User: How does this nanobody sit on its target, a bacterial DUF2695 domain-containing protein?
Target: MDEKQRKKELTKEFKQKQREAFEQSLPMERVLFEKLFDYLDIKLEENECDDTNKLTREFLTKNKIENNQAVLSWLSENGGYCDCEILANIEEKFD
Starting nanobody: DVQLQASGGGSVQAGGSLRLSCVASQNISRFRRVGWYRQVPGSQRERVALILGSHIFYAGSVEGRFTISRDNAKNSIYLQMNNLKPEDSAVYYCRARRLRSYWGQGTQVTVSS

In silico complex, binder last:
């Protein structure tokens, strides 16, 4: 393996580790986050964001998420303090 | 389904201005989330500006220099880019989102020293 190929392999391994760490950091299943983003998309069409995470809390309650405080903390730590920030800043991390 | 057509890119000297336009094939007013993203080859696409309802978000690197706007009557989304810098050179994409994302084909912006 030449030097250029070795550097490419190290970069690929680093990116893979970052992706795996993100997935392991999730406080609930990825599919639940995807449903949350869809819920917020629909609800924010009907209601303006009030700069709280009210709609997110409603989603977690409706879906009976037992660790909802952990989910809310994780969201705020990742830049989602309110419902519109969750759509603006958090959903793109799942792309 | 909606189709987005981005235009307004080009070459400009540092300090110059460009205005990007994105015209939608259908009524854009249905989309509470519209935005502009940019990508340099080999990098991830980055959000430049986003309108989400009454809220507007900018990347820190463009805040104060770029202005996103929309004109629902013209089915259009705009990005006014002032005081351009070489690091703003990228392909710019418009995006409209409601559950699904719809992307424009991109328009190249090149800023030379």
């Amino acid at each position: 393996m030449d030097e250029k190929q070795r550097k490419k392999e190290l970069t690929k391994e680093f990116k893979q580790k970052q992706r795996e760490a993100f997935e392991q950091s999730l406080p609930m299943e990825r599919v639940l986050f995807e449903k949350l983003f869809d819920y917020l998309d629909i609800k924010l069409e009907e209601n303006e964001c009030d700069d709280t995470n009210k709609l997110t809390r409603e989603f977690l309650t409706k879906n009976k998420i037992e660790n909802n405080q952990a989910v809310l903390s994780w969201l705020s730590e990742n830049g989602g303090y309110c419902d519109c920030e969750i759509l603006a800043n958090i959903e793109e991390k799942f792309d | 389904d909606v189709q987005l057509q981005a235009s307004g890119g080009g070459s400009v000297q540092a300090g110059g201005s460009l205005r990007l336009s994105c015209v939608a094939s259908q009524n854009i007013s249905r989309f509470r989330r519209v935005g502009w993203y940019r990508q340099v080859p080999g990098s991830q696409r980055e959000r430049v500006a986003l309108i989400l309802g009454s809220h507007i978000f900018y990347a820190g690197s463009v805040e104060g220099r770029f202005t996103i706007s929309r004109d629902n009557a013209k089915n259009s989304i705009y990005l006014q880019m002032n005081n351009l810098k070489p690091e703003d050179s990228a392909v710019y994409y418009c995006r409209a989102r409601r559950l699904r994302s719809y992307w424009g084909q991109g328009t190249q912006v090149t800023v030379s020293s």

Expert: It covers an acidic, largely helical surface. Numbering each chain sequentially, binder Arg32, Arg33, Arg95, Arg97 and Arg98 form salt bridges with target carboxylates. Binder Leu50, Leu52 and Phe57 cover a nonpolar patch of target Cys84, Leu87 and Ala88. All structures and binding outcomes here are computed predictions, not measurements.

User: What does p.Leu52Phe do in CDR2?

Expert: Predicted binding is weaker. The ring keeps leucine's contacts with target Cys84 and Leu87 and reaches Leu44, but binder Tyr37 stops packing against target Glu92. The extra bulk may shift the fit.

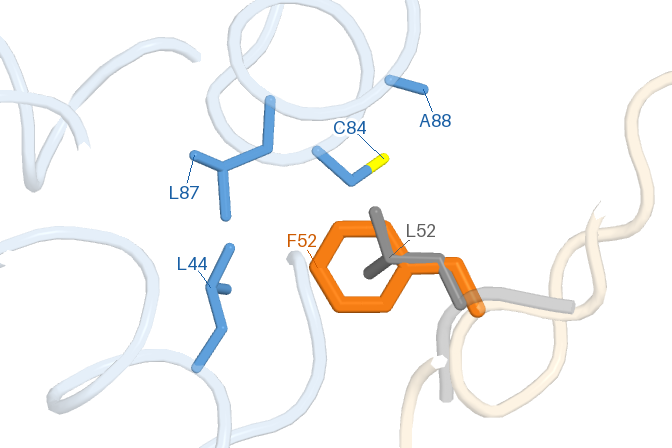
p.Leu52Phe near target Leu44, Cys84 and Leu87, with the old side chain gray, the new orange and target residues blue. Here and below, any dashes link polar atoms that lie close in one sampled model; a bond that most other predictions lack is treated as absent in the text.

User: And p.Leu52Phe + p.His55Arg?

Expert: Predicted binding is essentially unchanged, so the start remains the running best. Phe52 packs as in the previous variant, while Arg55 replaces histidine's hydrogen bond to target Asp51 with a salt bridge. That charge pairing may offset the ring's cost.

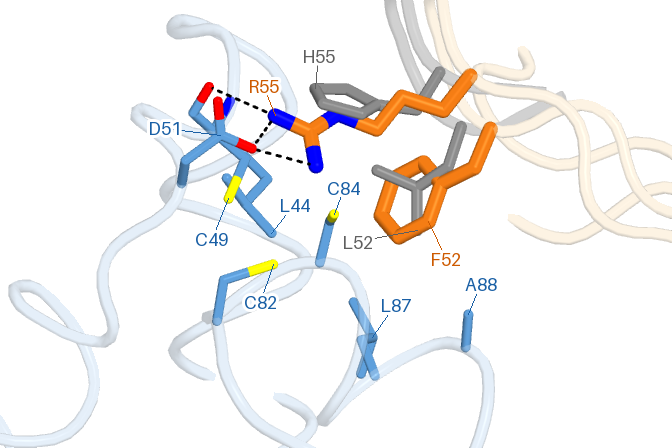
p.Leu52Phe + p.His55Arg near target Asp51, Cys84 and Leu87.

User: How about p.Arg95Ser + p.Leu99Ile in CDR3?

Expert: Predicted binding is far weaker, with no reliable placement on the target. Serine cannot reproduce Arg95's salt bridge to target Glu92, and isoleucine reshapes a side chain that lay against target Asp38 and Ile42. Either could be responsible.

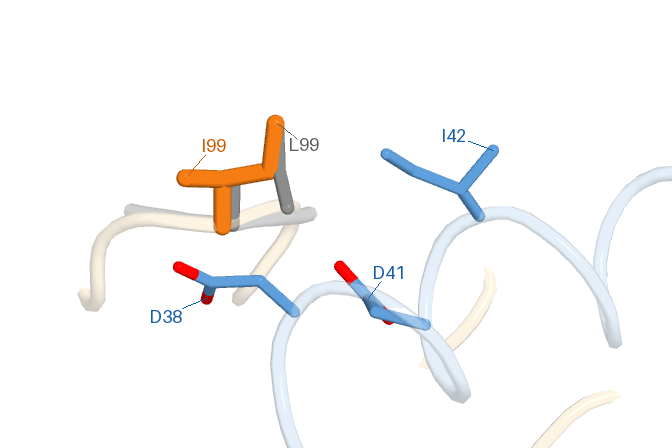
p.Leu99Ile beside target Asp38, Asp41 and Ile42.

User: What happens with p.Arg97His + p.Arg98Lys?

Expert: The pair weakens predicted binding. Lys98 preserves the salt bridge to target Glu45, but the shorter, mostly neutral His97 trades the bridge to target Glu91 for a hydrogen bond to Asp41. Binder Tyr37 also loses target Glu92. These losses plausibly matter, though neither mutation is isolated.

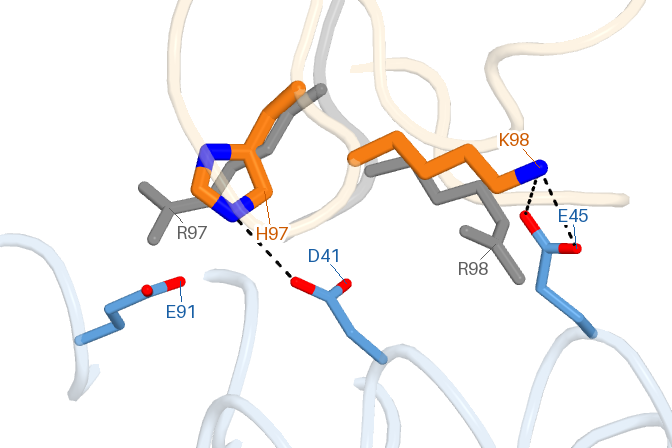
p.Arg97His + p.Arg98Lys with target Asp41, Glu45 and Glu91.

User: What about p.Leu99Phe?

Expert: Predicted binding stays about level, and leucine is kept. Phenylalanine still rests on target Asp38 and Ile42, without leucine's backbone hydrogen bond to Asp41. Binder Arg95 gains a salt bridge to target Asp95 while binder Arg32 loses one to target Glu48, so the changes may cancel.

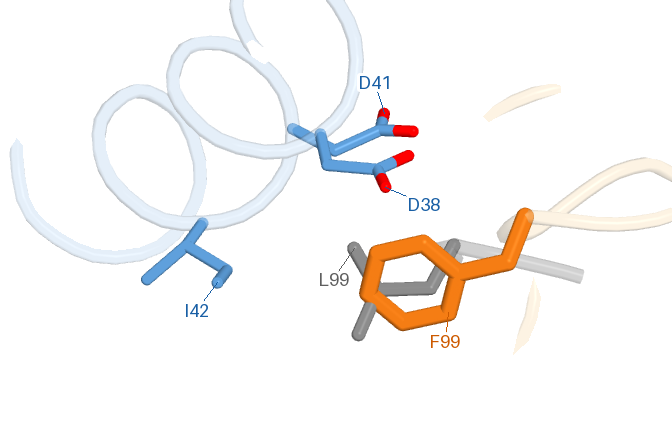
p.Leu99Phe beside target Asp38, Asp41 and Ile42.

User: And p.Gly53Arg in CDR2?

Expert: It gives weaker predicted binding and an uncertain pose. Gly53 only grazed target Glu48. Although arginine complements that charge, the loop may need glycine's small size or backbone freedom.

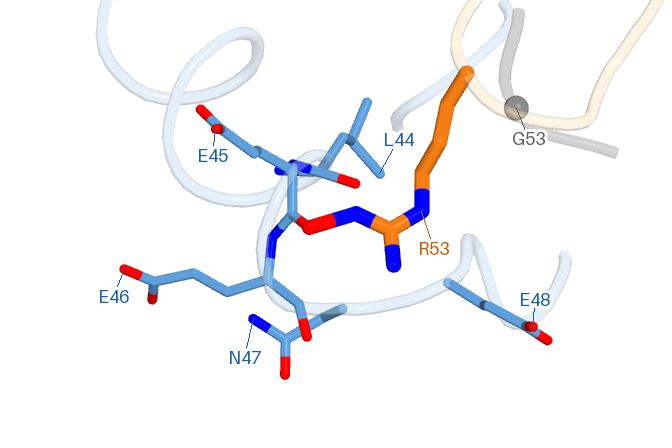
p.Gly53Arg near target residues Leu44 through Glu48.

User: How does p.Arg33Trp + p.Leu52Pro fare?

Expert: Predicted binding is much weaker, and the model cannot settle on a pose. Tryptophan removes the CDR1 charge that bridged target Asp41 and Glu91. Proline replaces a leucine lying on target Cys84 and Leu87 and may distort CDR2.

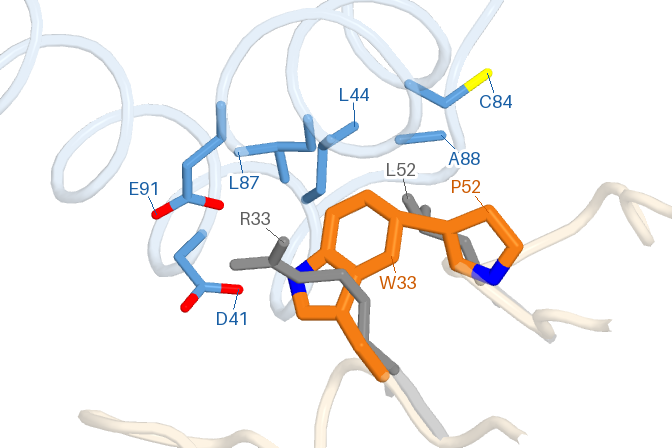
p.Arg33Trp + p.Leu52Pro laid onto the earlier design's pose, near target Asp41, Cys84, Leu87 and Glu91.

User: What comes of p.Leu50Val + p.Ser54Phe?

Expert: Weaker predicted binding, without a dependable pose. Valine may fall short of target Ala88, which Leu50 touched, and phenylalanine lacks the hydroxyl with which Ser54 could bond to target Glu48.

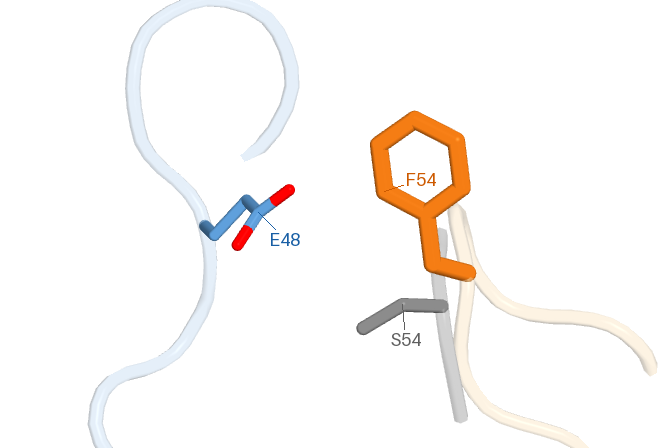
p.Ser54Phe next to target Glu48.

User: And p.His55Arg alone?

Expert: Predicted binding is stronger, making this the running best. Like histidine, arginine packs against target Cys84, but it turns the hydrogen bond to Asp51 into a salt bridge and also bonds to the Cys49 backbone. Its reach and positive charge appear to suit this acidic target loop.

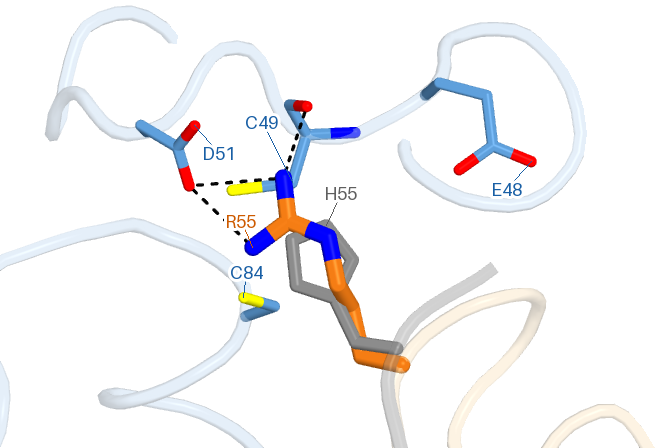
p.His55Arg with target Glu48, Cys49, Asp51 and Cys84.

User: On that background, what does p.Phe57Ile + p.Leu99Arg do?

Expert: It weakens predicted binding. In the running best, Phe57 spreads over target Cys84, Glu85 and Ala88, whereas isoleucine only brushes Ala88. Arg99 touches target Asp38 without forming a salt bridge and loses leucine's contacts with Asp41. Reduced packing at either site could explain the result.

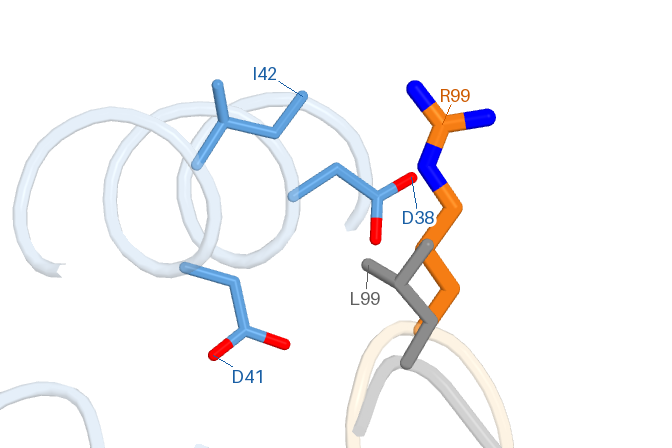
p.Leu99Arg beside target Asp38, Asp41 and Ile42.

User: How about p.Arg33Ile + p.Arg95Tyr?

Expert: Predicted binding becomes far weaker, and no trustworthy pose emerges. Arg33 paired with target Asp41 and Glu91, and Arg95 with target Glu92 and Asp95. Removing both charges probably leaves this acidic surface poorly matched.

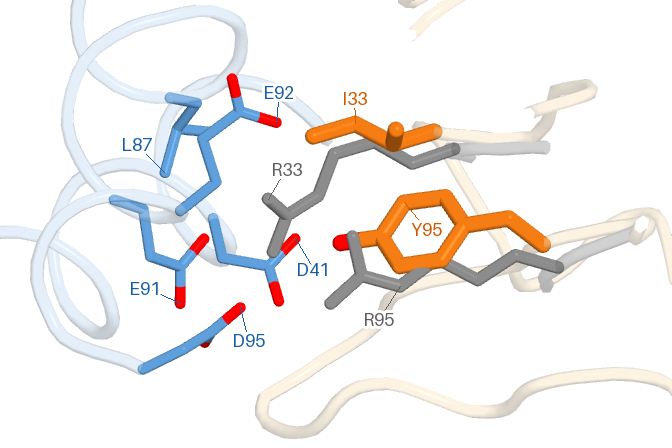
p.Arg33Ile + p.Arg95Tyr among target Asp41, Leu87, Glu91, Glu92 and Asp95.

User: And p.Ile28Leu + p.Arg55His?

Expert: This variant has weaker predicted binding. Neither residue at CDR1 position 28 touches the target consistently. His55 retains target Cys84 but loses Cys49 and Asp51, and binder Arg95 loses target Glu92. That fits the earlier preference for Arg55, although Leu28 may contribute.

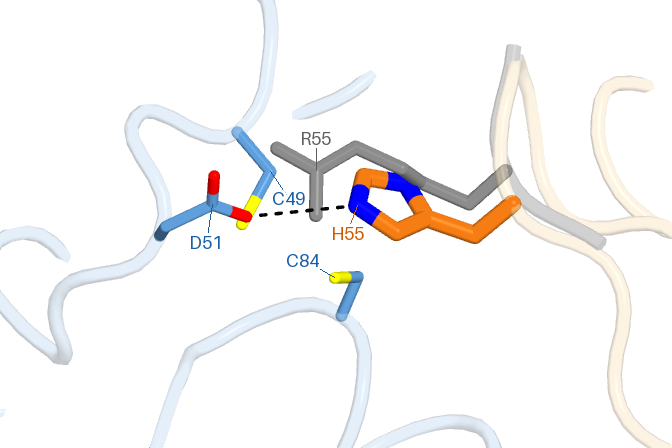
p.Arg55His with target Cys49, Asp51 and Cys84.

User: What does p.Leu50Trp + p.Arg97Tyr give?

Expert: Much weaker predicted binding, with the placement left in doubt. Tryptophan may be too bulky where leucine met target Ala88, and tyrosine cannot replace Arg97's salt bridge to target Glu91.

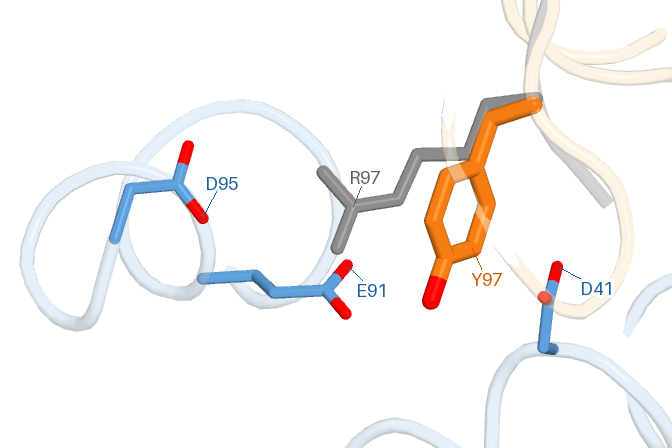
p.Arg97Tyr laid onto the earlier design's pose, near target Asp41, Glu91 and Asp95.

User: What about p.Arg33Tyr + p.Arg98Tyr?

Expert: Predicted binding is about the same, so the running best stands. Both arginines' salt bridges disappear, but Tyr33 packs on target Leu87 and hydrogen-bonds to Glu91, while Tyr98 lies along target Asp41, Ile42 and Glu45, bonding to the last. Binder Arg97 picks up target Asp41, and binder Arg95 switches from target Glu92 to Glu91. This rearrangement may compensate for the lost charges.

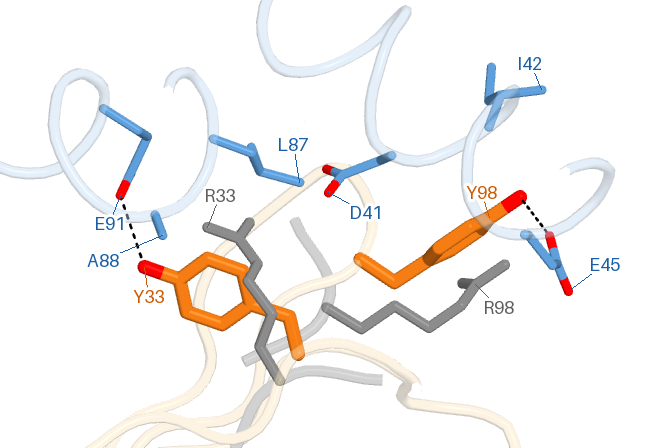
p.Arg33Tyr + p.Arg98Tyr with target Asp41, Ile42, Glu45, Leu87 and Glu91.

User: And p.Arg33Val + p.Ser54Asn?

Expert: Here predicted binding is far weaker. Asn54 keeps serine's hydrogen bond to target Glu48, but Val33 hardly reaches target Leu87 and loses all of arginine's polar contacts. Binder Arg32 also loses its bridge to target Glu48. Valine looks the likelier cause, though it is not tried alone.

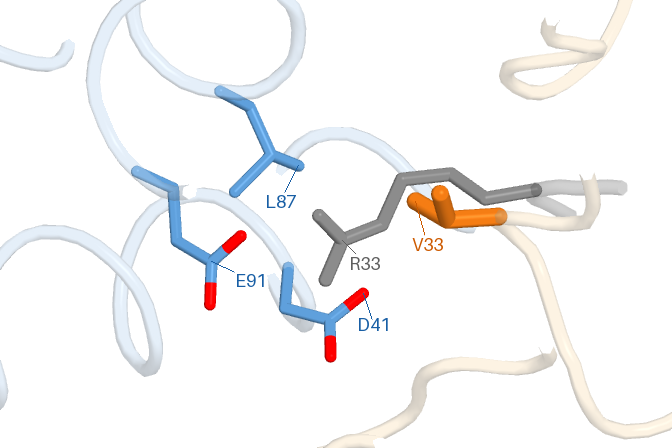
p.Arg33Val near target Asp41, Leu87 and Glu91.

User: How does p.Leu99Phe + p.Ser101Gly do?

Expert: Predicted binding is stronger, and both mutations join Arg55 in the running best. Phe99 keeps leucine's contacts with target Asp38 and Asp41, including the backbone hydrogen bond, and adds Ile42. Binder Arg97 gains target Asp95, while binder Arg95 loses target Glu92. Position 101 makes no lasting contact either way. Phe99 alone changed little in the starting design, so glycine may help CDR3 settle, or the Arg55 background may matter.

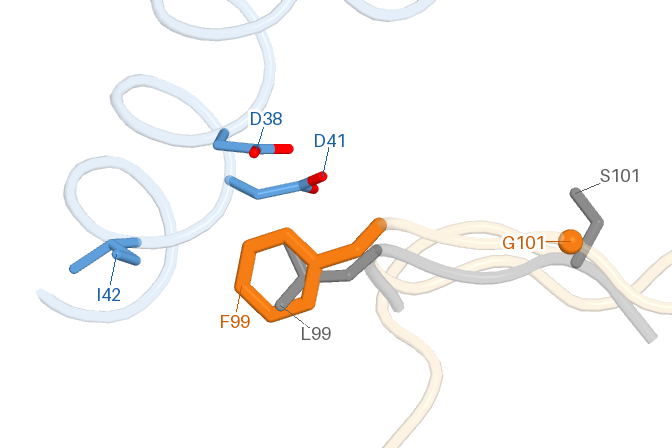
p.Leu99Phe + p.Ser101Gly near target Asp38, Asp41 and Ile42.

User: And p.Arg32Asn + p.Arg100Lys on top of that?

Expert: They strengthen predicted binding and are carried forward. In CDR1, Asn32 gives up arginine's packing and hydrogen bond with target Leu44 and bonds to Asp41 instead. Position 100 has no stable target contact before or after, while binder Arg98 gains packing on target Glu45. These modest shifts do not show which mutation helps.

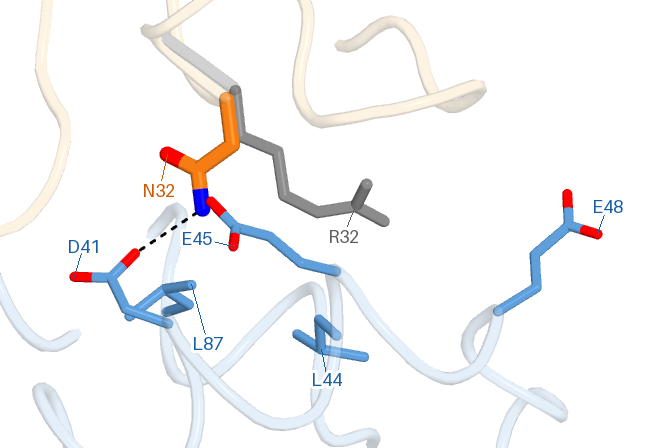
p.Arg32Asn among target Asp41, Leu44, Glu45, Glu48 and Leu87.

User: Which design is best overall?

Expert: The last variant, carrying p.Arg32Asn + p.His55Arg + p.Leu99Phe + p.Arg100Lys + p.Ser101Gly. Its predicted binding is far stronger than the start's, and its interface is modelled with confidence.
Final nanobody: DVQLQASGGGSVQAGGSLRLSCVASQNISRFNRVGWYRQVPGSQRERVALILGSRIFYAGSVEGRFTISRDNAKNSIYLQMNNLKPEDSAVYYCRARRFKGYWGQGTQVTVSS

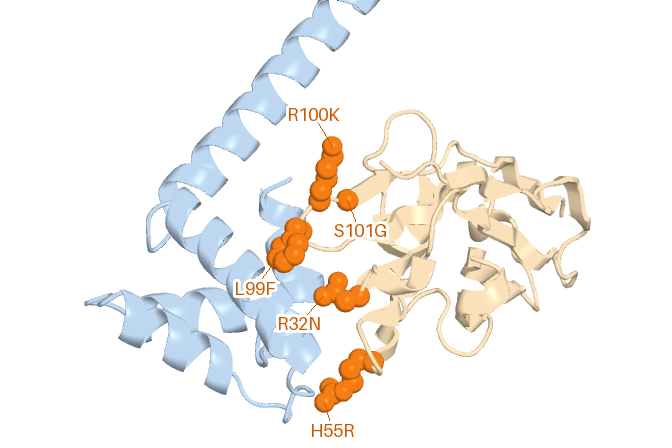
The whole final complex, with the target pale blue, the binder pale orange and side chains that differ from the start as orange spheres.

User: What does this target want from a binder?

Expert: The predictions favor well-placed positive charges around a snug nonpolar center. The clearest case is binder Arg55 at target Asp51. Binder Arg33 meets target Asp41 and Glu91, binder Arg95 and Arg97 serve target Asp95 and Glu91, and binder Arg98 meets target Glu45. Tyrosines at 33 and 98 are tolerated together, apparently by keeping hydrogen bonds.

Binder Leu50, Leu52 and Phe57 suit the target's Cys84, Leu87 and Ala88 patch, and a hydrophobic residue at binder 99, best as Phe99 alongside Gly101, suits target Asp38 to Ile42. Binder Asn32 and Ser54 supply hydrogen bonds, as do framework Tyr37 and Arg47, which hold target Glu92 and Asn89.

The predictions disfavor phenylalanine at binder 52 and arginine at 53, so extra bulk or charge does not help everywhere. On the less certain evidence of paired mutations, they also disfavor nonpolar residues at 33, resizing Leu50, and removing the charge at 95 or 97.